Mutations in an antibody Fv directed at a bacterial helix-turn-helix protein

The binder covered a surface of loops and helices on a bacterial helix-turn-helix domain-containing protein, where leucine, isoleucine and valine side chains lay among charged aspartates and arginines. All structures and binding outcomes described here were predicted computationally, and none was measured.

Target sequence: MQTQRDPDYYDRLIDEKEAASYLCYSVRALQNWRVRGGGPLFIKVSGRSVRYTRRDLQQWIADKRVANTGAALS

Starting Fv: VH: QVQLQESGPGLVKPSQTLSLTCSFSGFSLNTDKLGVGWIRQPSGKGLEWLAYIFWEDTKNYNPSLKSRLTISKDTSKNQVSLKITSVTAADTAVYFCARGGSFYFRYWGQGTLVTVSS VL: DIQMTQSTSSLSASVGDRVTITCRASQRLYNYLAWYQQKPGKAVKLLIYYASILQSGVPSRFSGSGSGTDYTLTISSLQQEDFATYFCQQYRNYLLTFGQGTKLEIK

Predicted starting complex, target first:
Amino acid sequence: MQTQRDPDYYDRLIDEKEAASYLCYSVRALQNWRVRGGGPLFIKVSGRSVRYTRRDLQQWIADKRVANTGAALS
Amino acid sequence: QVQLQESGPGLVKPSQTLSLTCSFSGFSLNTDKLGVGWIRQPSGKGLEWLAYIFWEDTKNYNPSLKSRLTISKDTSKNQVSLKITSVTAADTAVYFCARGGSFYFRYWGQGTLVTVSS
Amino acid sequence: DIQMTQSTSSLSASVGDRVTITCRASQRLYNYLAWYQQKPGKAVKLLIYYASILQSGVPSRFSGSGSGTDYTLTISSLQQEDFATYFCQQYRNYLLTFGQGTKLEIK
Repeated sequence: MQTQRDPDYYDRLIDEKEAASYLCYSVRALQNWRVRGGGPLFIKVSGRSVRYTRRDLQQWIADKRVANTGAALS
Repeated sequence: QVQLQESGPGLVKPSQTLSLTCSFSGFSLNTDKLGVGWIRQPSGKGLEWLAYIFWEDTKNYNPSLKSRLTISKDTSKNQVSLKITSVTAADTAVYFCARGGSFYFRYWGQGTLVTVSS
Repeated sequence: DIQMTQSTSSLSASVGDRVTITCRASQRLYNYLAWYQQKPGKAVKLLIYYASILQSGVPSRFSGSGSGTDYTLTISSLQQEDFATYFCQQYRNYLLTFGQGTKLEIK
């Protein structure tokens, strides 16, 4: 993996299947988040198609780190 | 290292089709999962994005020009081509190809001047 | 359609000066913003991507900053080779747009 010195790995546009694999979530989870909100940023290309970047996926993971998750822990 | 080079006709008459080729080396669209875009610059003016092609053949066009543009690739030759139909004097510009992969352009060709004149 | 505005079209400065070039977007960019340098007769050169990340081989006197709709390129100590035209570009969506450019000239 050439992550630290290769910005193309983090910034190249990836489809939802590759994004889901990177996050260890299902494609359906990404689709649901695009409708309801709260998921990673995405870019619409050619109307129906969407793309992600690994940079945004990592930022989204980082933004979701919390000290308390509520449902299971409360 | 990554290099891109544009080639084109230099001079094109109005109403004809302008054909441009971007030849590149130092990367493979399919192996590296990248993209190539075309940008133009009329003399003394700003940059205008024209088209982009992804390694999986997804294509995006500037909507203001979409009806006249066709982008294509030949991965076996490391080439990307752009055609612009029905050219006018407004299409006179330096034309650049550039390597993306993202929607910003890490490496650019030096550009080729195309003049549309009768 | 995201419009990019560089309010200054031309800027005069001397070697050694600190120079700031600004770029404003009509919508939030989420740091999807790049800066380019263009000199006559040469290929366009990427300086900054993702608003603040320096491209490999670009001198450390160049830096990018900003968020939301307002972004800046800073040259901390201007060198002779830095006289050029500078463009910002948004890549938040597929309709890629550039600022009109800021020409940096010798004072």

Binder residues carry the prefix H: for the heavy chain or L: for the light chain, and residues without a prefix belong to the target. Numbering runs sequentially along each chain and follows no antibody scheme. Each design was made from, and compared with, the best one so far, called the working design.

(1) The first design combined H:K33I, H:S102H and H:R106N. H:Lys33 had rested against the like-charged Arg12 and H:Ser102 against Asp11, while H:Arg106 had touched Pro7 and formed a salt bridge with Asp8. The changes hurt predicted binding severely and were discarded. The complex could not be modelled reliably, so a lost salt bridge and crowding by histidine were only possible explanations.

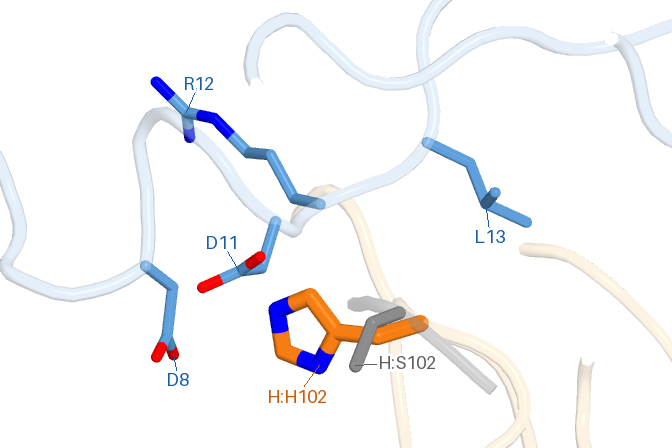
H:S102H near Asp8, Asp11, Arg12 and Leu13, with the old side chain in gray, the new one in orange and target residues in blue. Throughout, dashed lines are the polar contacts of just the one model drawn; some don't hold up in repeat predictions, and the text doesn't count them.

(2) H:F54Y and H:F103L altered two phenylalanines that touched Leu13, the second also reaching Ile43 and Val45. With these mutations, the binder was predicted to hold the target more firmly, and it became the working design. H:Tyr54 now spanned Leu13 and Val45, whereas H:Leu103 kept only Leu13. The pair may have fitted the hydrophobic patch better, although their contributions could not be separated.

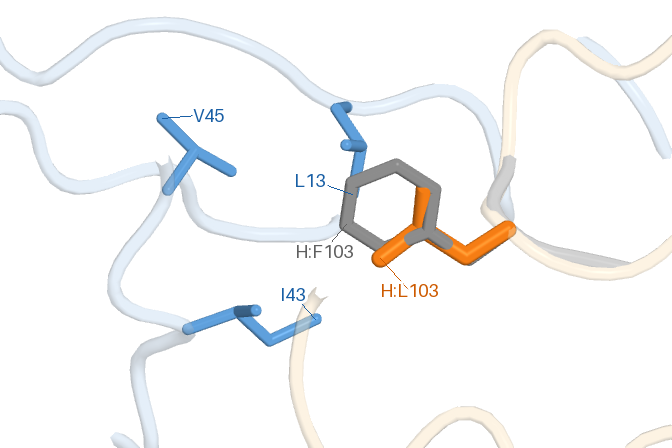
H:F103L beside Leu13, Ile43 and Val45.

(3) L:Y94R replaced a CDR-L3 tyrosine lying against Val45. With arginine swapped in, the modelled binder ended up binding much like the working design, which was retained. L:Arg94 kept the Val45 contact and added a hydrogen bond to the Lys44 backbone, a gain perhaps offset by the cost of ordering a flexible side chain.

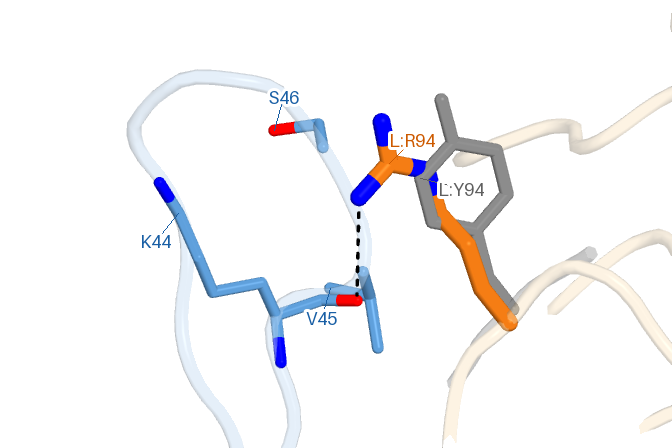
L:Y94R beside Lys44, Val45 and Ser46.

(4) H:E56F and L:Y94L replaced the CDR-H2 glutamate paired with Arg51 and the tyrosine on Val45. The binder bearing both was expected to stick about as well as the working design, and neither was kept. H:Phe56 lay against Arg51, and L:Leu94 reached Ile43 as well as Val45, so added packing may have compensated for the missing salt bridge.

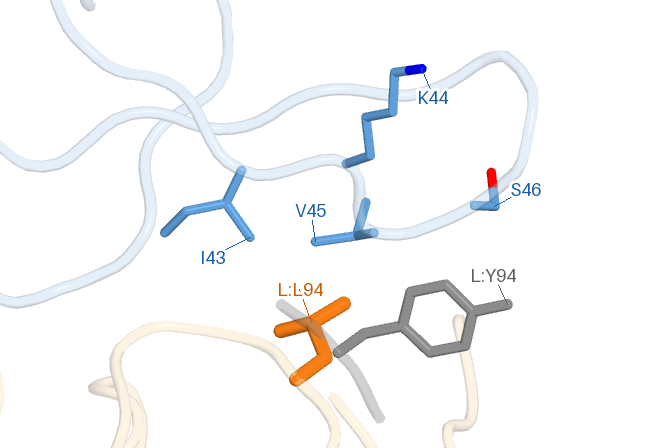
L:Y94L with Ile43, Lys44, Val45 and Ser46.

(5) H:Y104F removed the hydroxyl from a CDR-H3 tyrosine that both leaned on Asp11 and hydrogen-bonded to it. Under this mutation, the computed interface became neither stronger nor weaker, and the working design stood. The ring still met Asp11, suggesting that the hydrogen bond had added little, as is common when water competes for the same groups.

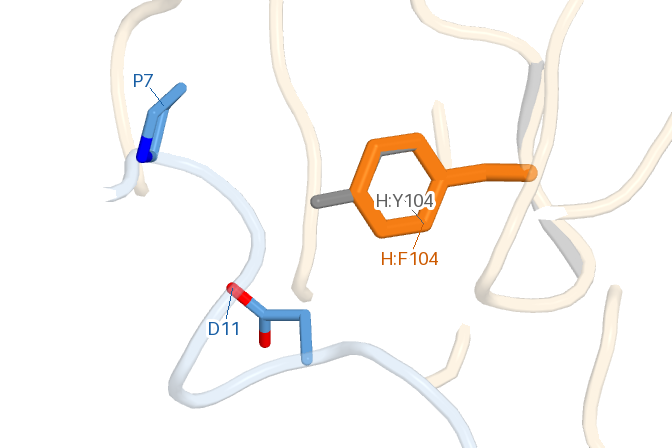
H:Y104F near Pro7 and Asp11.

(6) H:Y104F and L:Y94R together replaced the tyrosines on Asp11 and Val45. The pair rendered the binder more potent in the prediction and was carried forward. H:Phe104 stayed on Asp11, L:Arg94 again bonded to the Lys44 backbone, and H:Lys33 no longer sat against the positive Arg12. Each mutation had been neutral alone with similar contacts, so two small benefits may have added up.

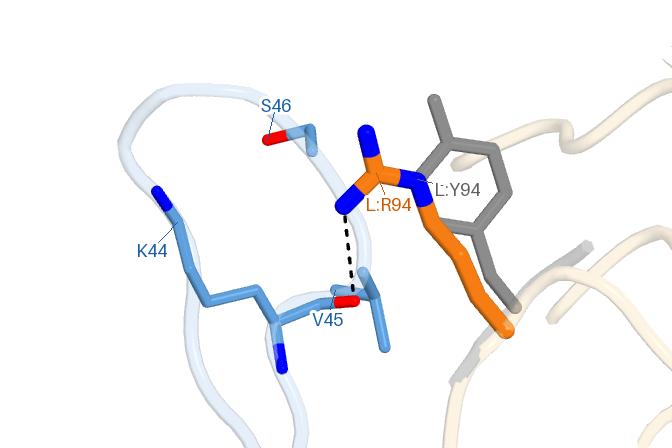
L:Y94R with Lys44, Val45 and Ser46.

(7) L:Y49R changed a framework tyrosine resting on Asp11, and L:Y91H a CDR-L3 tyrosine that only grazed Ile43. The changes hurt predicted binding and were dropped. L:Arg49 formed a salt bridge with Asp11 but also came close to Arg55, while L:His91 remained marginal and L:Tyr30 lost Leu41. Repulsion from Arg55 may have outweighed the new pairing, though histidine could also have contributed.

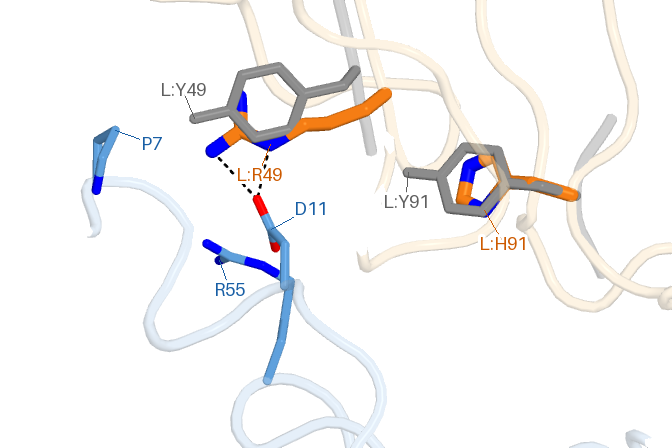
L:Y49R and L:Y91H with Pro7, Asp11 and Arg55.

(8) L:Y50D replaced the CDR-L2 tyrosine lying against Arg55. With this mutation, the modelled binder held the target far less firmly, so tyrosine stayed. L:Asp50 still touched Arg55 but formed no salt bridge, and H:Tyr54 lost Val45. A broad ring probably suited the arginine better than a short carboxylate, which is costly to strip of water.

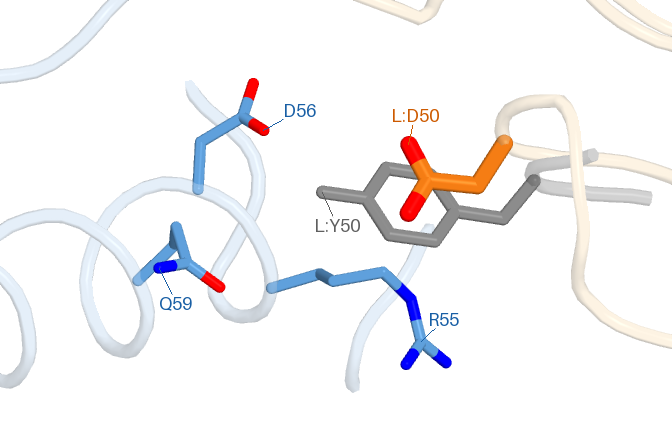
L:Y50D near Arg55, Asp56 and Gln59.

(9) This design combined H:Y54F, H:S102G and L:Y32M. H:Tyr54 had covered Leu13 and Val45, H:Ser102 had met Asp11 through packing and a backbone hydrogen bond, and L:Tyr32 had touched and hydrogen-bonded to Asp56. With all three swapped in, the Fv ended up a stronger predicted binder and became the working design. H:Phe54 kept both hydrophobic contacts, while H:Gly102 and L:Met32 only brushed the target. H:Gly101 gained a backbone hydrogen bond with Arg12, hinting that a neighbouring glycine let CDR-H3 settle differently, but no mutation was tested alone.

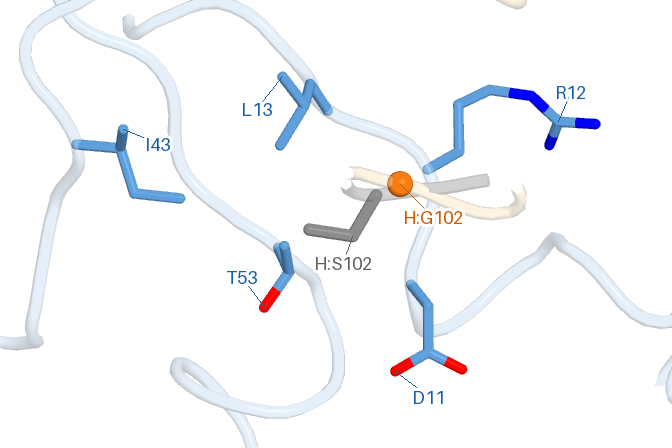
H:S102G with Asp11, Arg12, Leu13, Ile43 and Thr53.

(10) H:E56Y and H:F104Y replaced the glutamate paired with Arg51 and the phenylalanine on Asp11. The binder bearing them was predicted to stick far worse than the working design and was set aside. H:Tyr56 found no lasting partner, H:Tyr104 regained its hydrogen bond to Asp11, and H:Gly101 lost its bond to Arg12. Since H:Tyr104 had been tolerated earlier, H:Tyr56 seemed the likelier cause: unlike phenylalanine in design 4, it gave up the salt bridge without packing against Arg51.

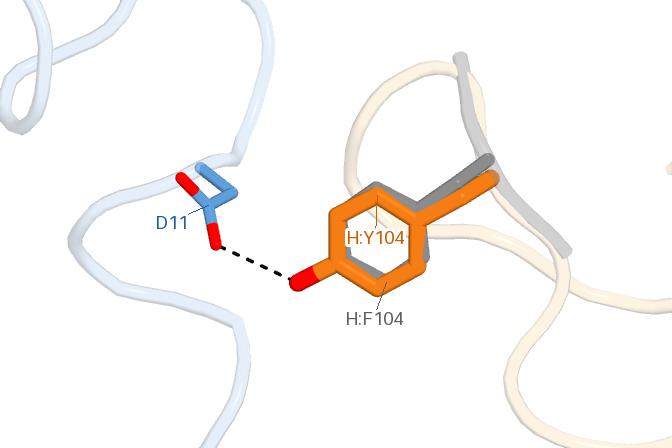
H:F104Y beside Asp11.

(11) H:F104L and L:M32L put leucines in place of the ring on Asp11 and the methionine that skimmed Leu41 and Asp56. Under these mutations, the computed interface became much weaker, and both were discarded. H:Leu104 made no stable contact, L:Leu32 remained peripheral, and the contacts of H:Phe54 with Val45 and H:Gly101 with Arg12 disappeared. Loss of the ring's reach was a plausible cause, although it was not isolated.

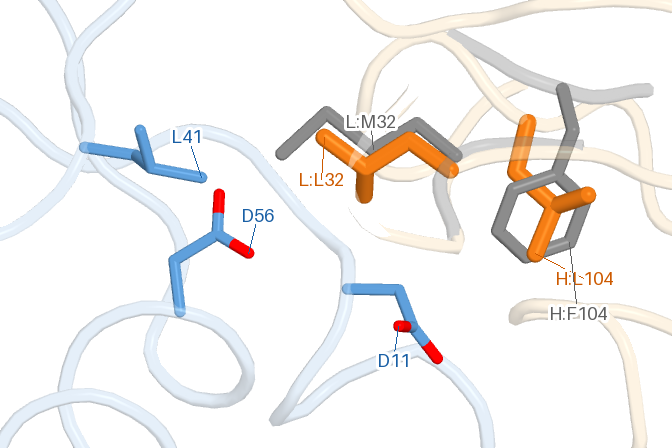
L:M32L and H:F104L with Asp11, Leu41 and Asp56.

(12) H:R99Y, L:Y50V and L:R94W were introduced together. H:Arg99 had formed a salt bridge with Asp8, L:Tyr50 had covered Arg55, and L:Arg94 had engaged Val45 and the Lys44 backbone. The set rendered the binder less potent in the prediction and was not kept. H:Tyr99 had no consistent contact, L:Val50 still met Arg55, and L:Trp94 lay on Lys44 and Val45 without the hydrogen bond. Packing apparently failed to replace the lost polar interactions.

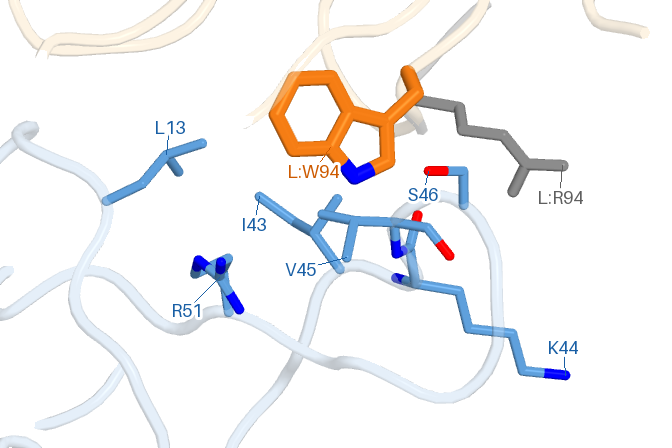
L:R94W with Leu13, Ile43, Lys44, Val45, Ser46 and Arg51.

(13) H:G100A added a methyl group to a CDR-H3 residue that scarcely reached Asp8. The change helped predicted binding and was carried forward. Alanine itself made no lasting contact, but the backbone of H:Gly101 now bonded to that of Leu13 instead of Arg12, and the backbone of H:Gly102 to that of Asp11. H:Thr58 also gained a hydrogen bond to Arg51. Because alanine restricts backbone motion, it probably favored a loop shape suited to the target.

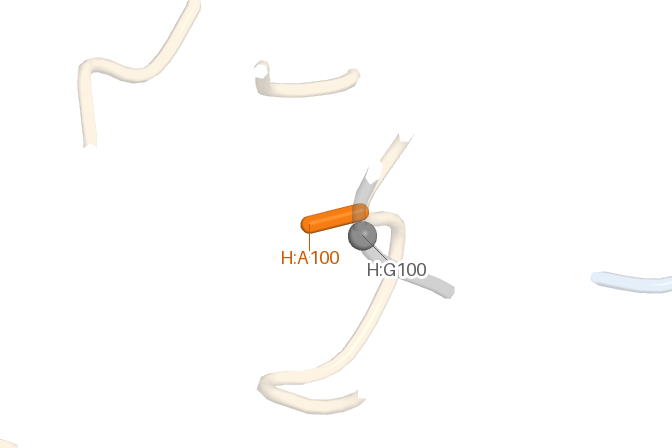
H:G100A, with no target residue near enough to be drawn.

(14) L:Y30L replaced the CDR-L1 tyrosine resting on Leu41. With leucine, the binder was expected to hold the target about as firmly, and the working design was unchanged. L:Leu30 preserved the contact, although L:Arg92 lost its hydrogen bond to the Phe42 backbone. Leu41 thus appeared to accept either side chain as a hydrophobic partner.

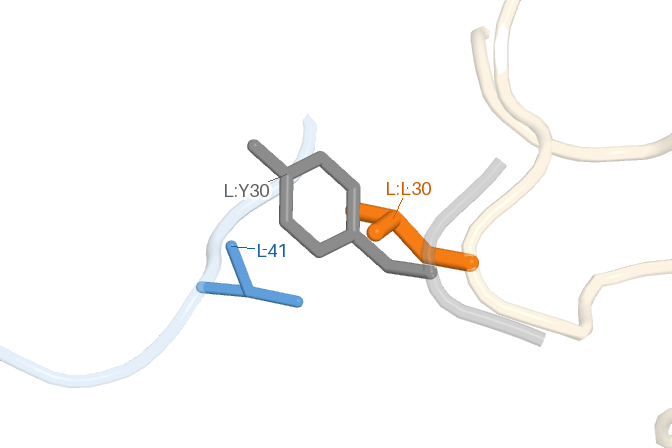
L:Y30L beside Leu41.

(15) H:K33R, H:N60V and H:G102S altered residues hydrogen-bonded to Arg12, Val45 and Asp11, respectively, each bond involving backbone atoms. With these swapped in, the Fv ended up a weaker predicted binder and was dropped. H:Arg33 formed a salt bridge with Glu18 and H:Ser102 added contacts with Asp11, but H:Val60 hardly reached Val45. The lost asparagine hydrogen bond may have mattered, though the contacts did not clearly explain the result.

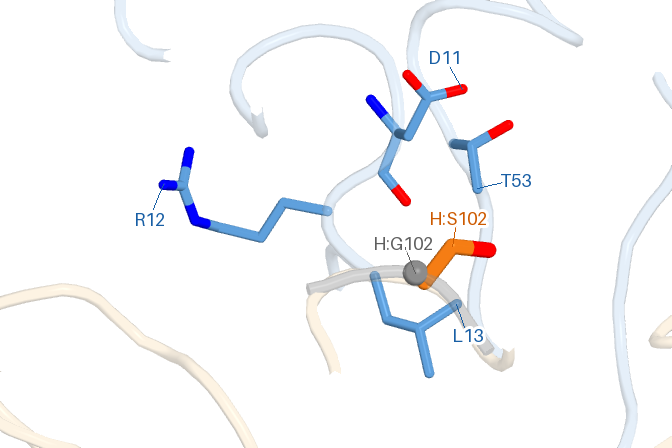
H:G102S with Asp11, Arg12, Leu13 and Thr53.

(16) H:R99H, H:G102F and L:Y91M changed the arginine paired with Asp8, the glycine bonded to the Asp11 backbone and the tyrosine at the edge of Ile43. The binder bearing them was predicted to stick far worse than the working design and was discarded. No dependable binding geometry emerged. Phenylalanine may have crowded a close backbone approach, and a mostly uncharged histidine would be a poor substitute in the salt bridge.

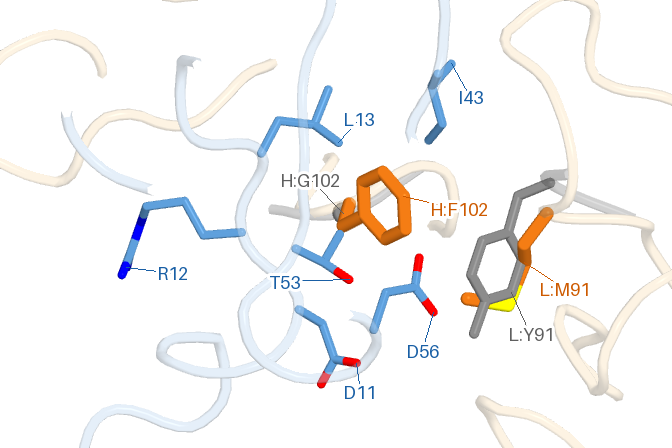
H:G102F and L:Y91M laid onto the earlier design's pose, with Asp11, Arg12, Leu13, Ile43, Thr53 and Asp56.

(17) This design combined H:D32G, H:E56R and L:Y49F. H:Asp32 had bonded to Arg12 through its backbone, H:Glu56 had paired with Arg51, and L:Tyr49 had rested on Asp11. Under these mutations, the modelled interface became neither stronger nor weaker, and none was adopted. H:Gly32 and L:Phe49 preserved the earlier contacts, while H:Arg56 formed a salt bridge with Asp15. The switch of partner probably made the charge reversal tolerable.

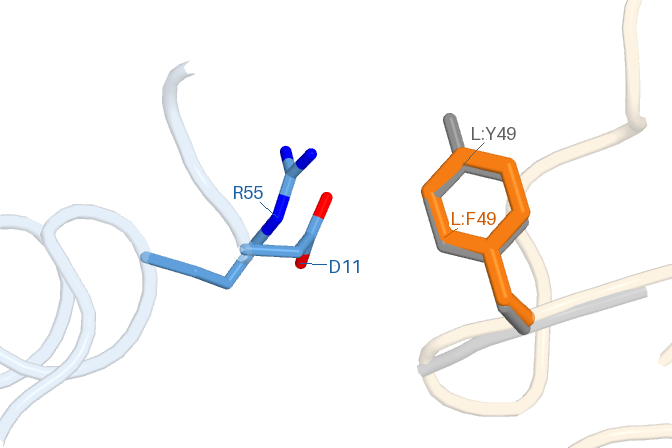
L:Y49F near Asp11 and Arg55.

(18) L:Y30I, L:I53E and L:Y91A replaced the tyrosine on Leu41, an isoleucine on Arg55 and the tyrosine grazing Ile43. They rendered the binder far less potent in the prediction and were not kept. Its position on the target was too uncertain to assign contacts. Glutamate may have disrupted packing around Arg55, or alanine may have left a cavity beneath the binding loops.

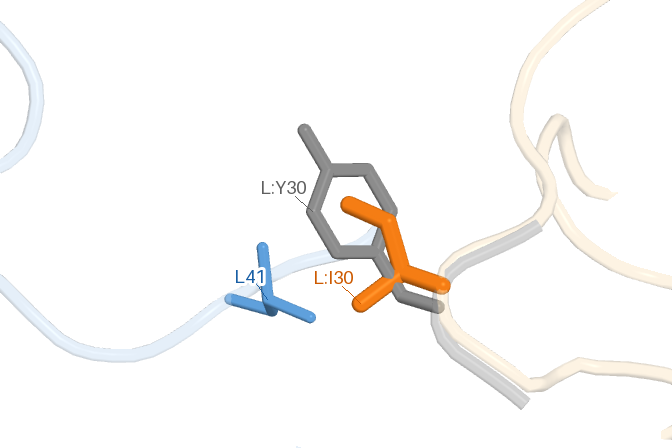
L:Y30I laid onto the earlier design's pose, beside Leu41.

Design 13 was the best overall, with a confidently modelled interface and far better predicted binding than the starting Fv. It carried H:G100A, H:S102G, H:F103L, H:Y104F, L:Y32M and L:Y94R, the early H:F54Y mutation having been reversed.

Final Fv: VH: QVQLQESGPGLVKPSQTLSLTCSFSGFSLNTDKLGVGWIRQPSGKGLEWLAYIFWEDTKNYNPSLKSRLTISKDTSKNQVSLKITSVTAADTAVYFCARAGGLFFRYWGQGTLVTVSS VL: DIQMTQSTSSLSASVGDRVTITCRASQRLYNMLAWYQQKPGKAVKLLIYYASILQSGVPSRFSGSGSGTDYTLTISSLQQEDFATYFCQQYRNRLLTFGQGTKLEIK

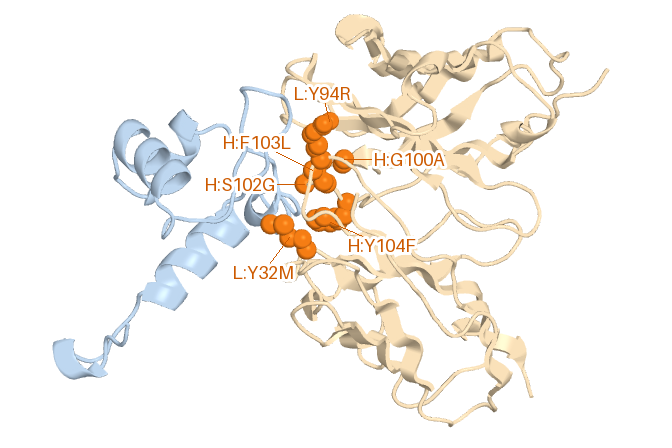
The whole final complex, with the target in pale blue, the binder in pale orange and side chains that differ from the start as orange spheres.

The predictions favored a binder whose CDR-H3 lay closely along the target from Pro7 to Leu13. H:Arg99 and H:Arg106 supplied positive charges to Asp8, while H:Gly101 and H:Gly102 paired with the target backbone, apparently helped by H:Ala100, the only mutation to improve predicted binding on its own. An aromatic ring at H:104 suited Asp11 and needed no hydroxyl. Hydrophobic side chains at H:54 and H:103 covered Leu13, with the latter also reaching Ile43.

Around this core, the predictions favored L:Tyr50 and L:Ile53 against Arg55, tyrosine or leucine at L:30 against Leu41, and H:Asn60 bonded to the Val45 backbone. Arginine at L:94 helped when combined with H:Phe104. Position H:56 accepted acidic, basic or aromatic side chains in designs where it kept a target partner.

The clearest thing to avoid was aspartate in place of L:Tyr50, even beside a target arginine. Evidence from combined mutations, and therefore less certain, also argued against removing either arginine from Asp8, placing bulky residues at H:102, losing the ring at H:104, replacing L:Tyr91, or adding charges at L:49 or L:53 near Arg55.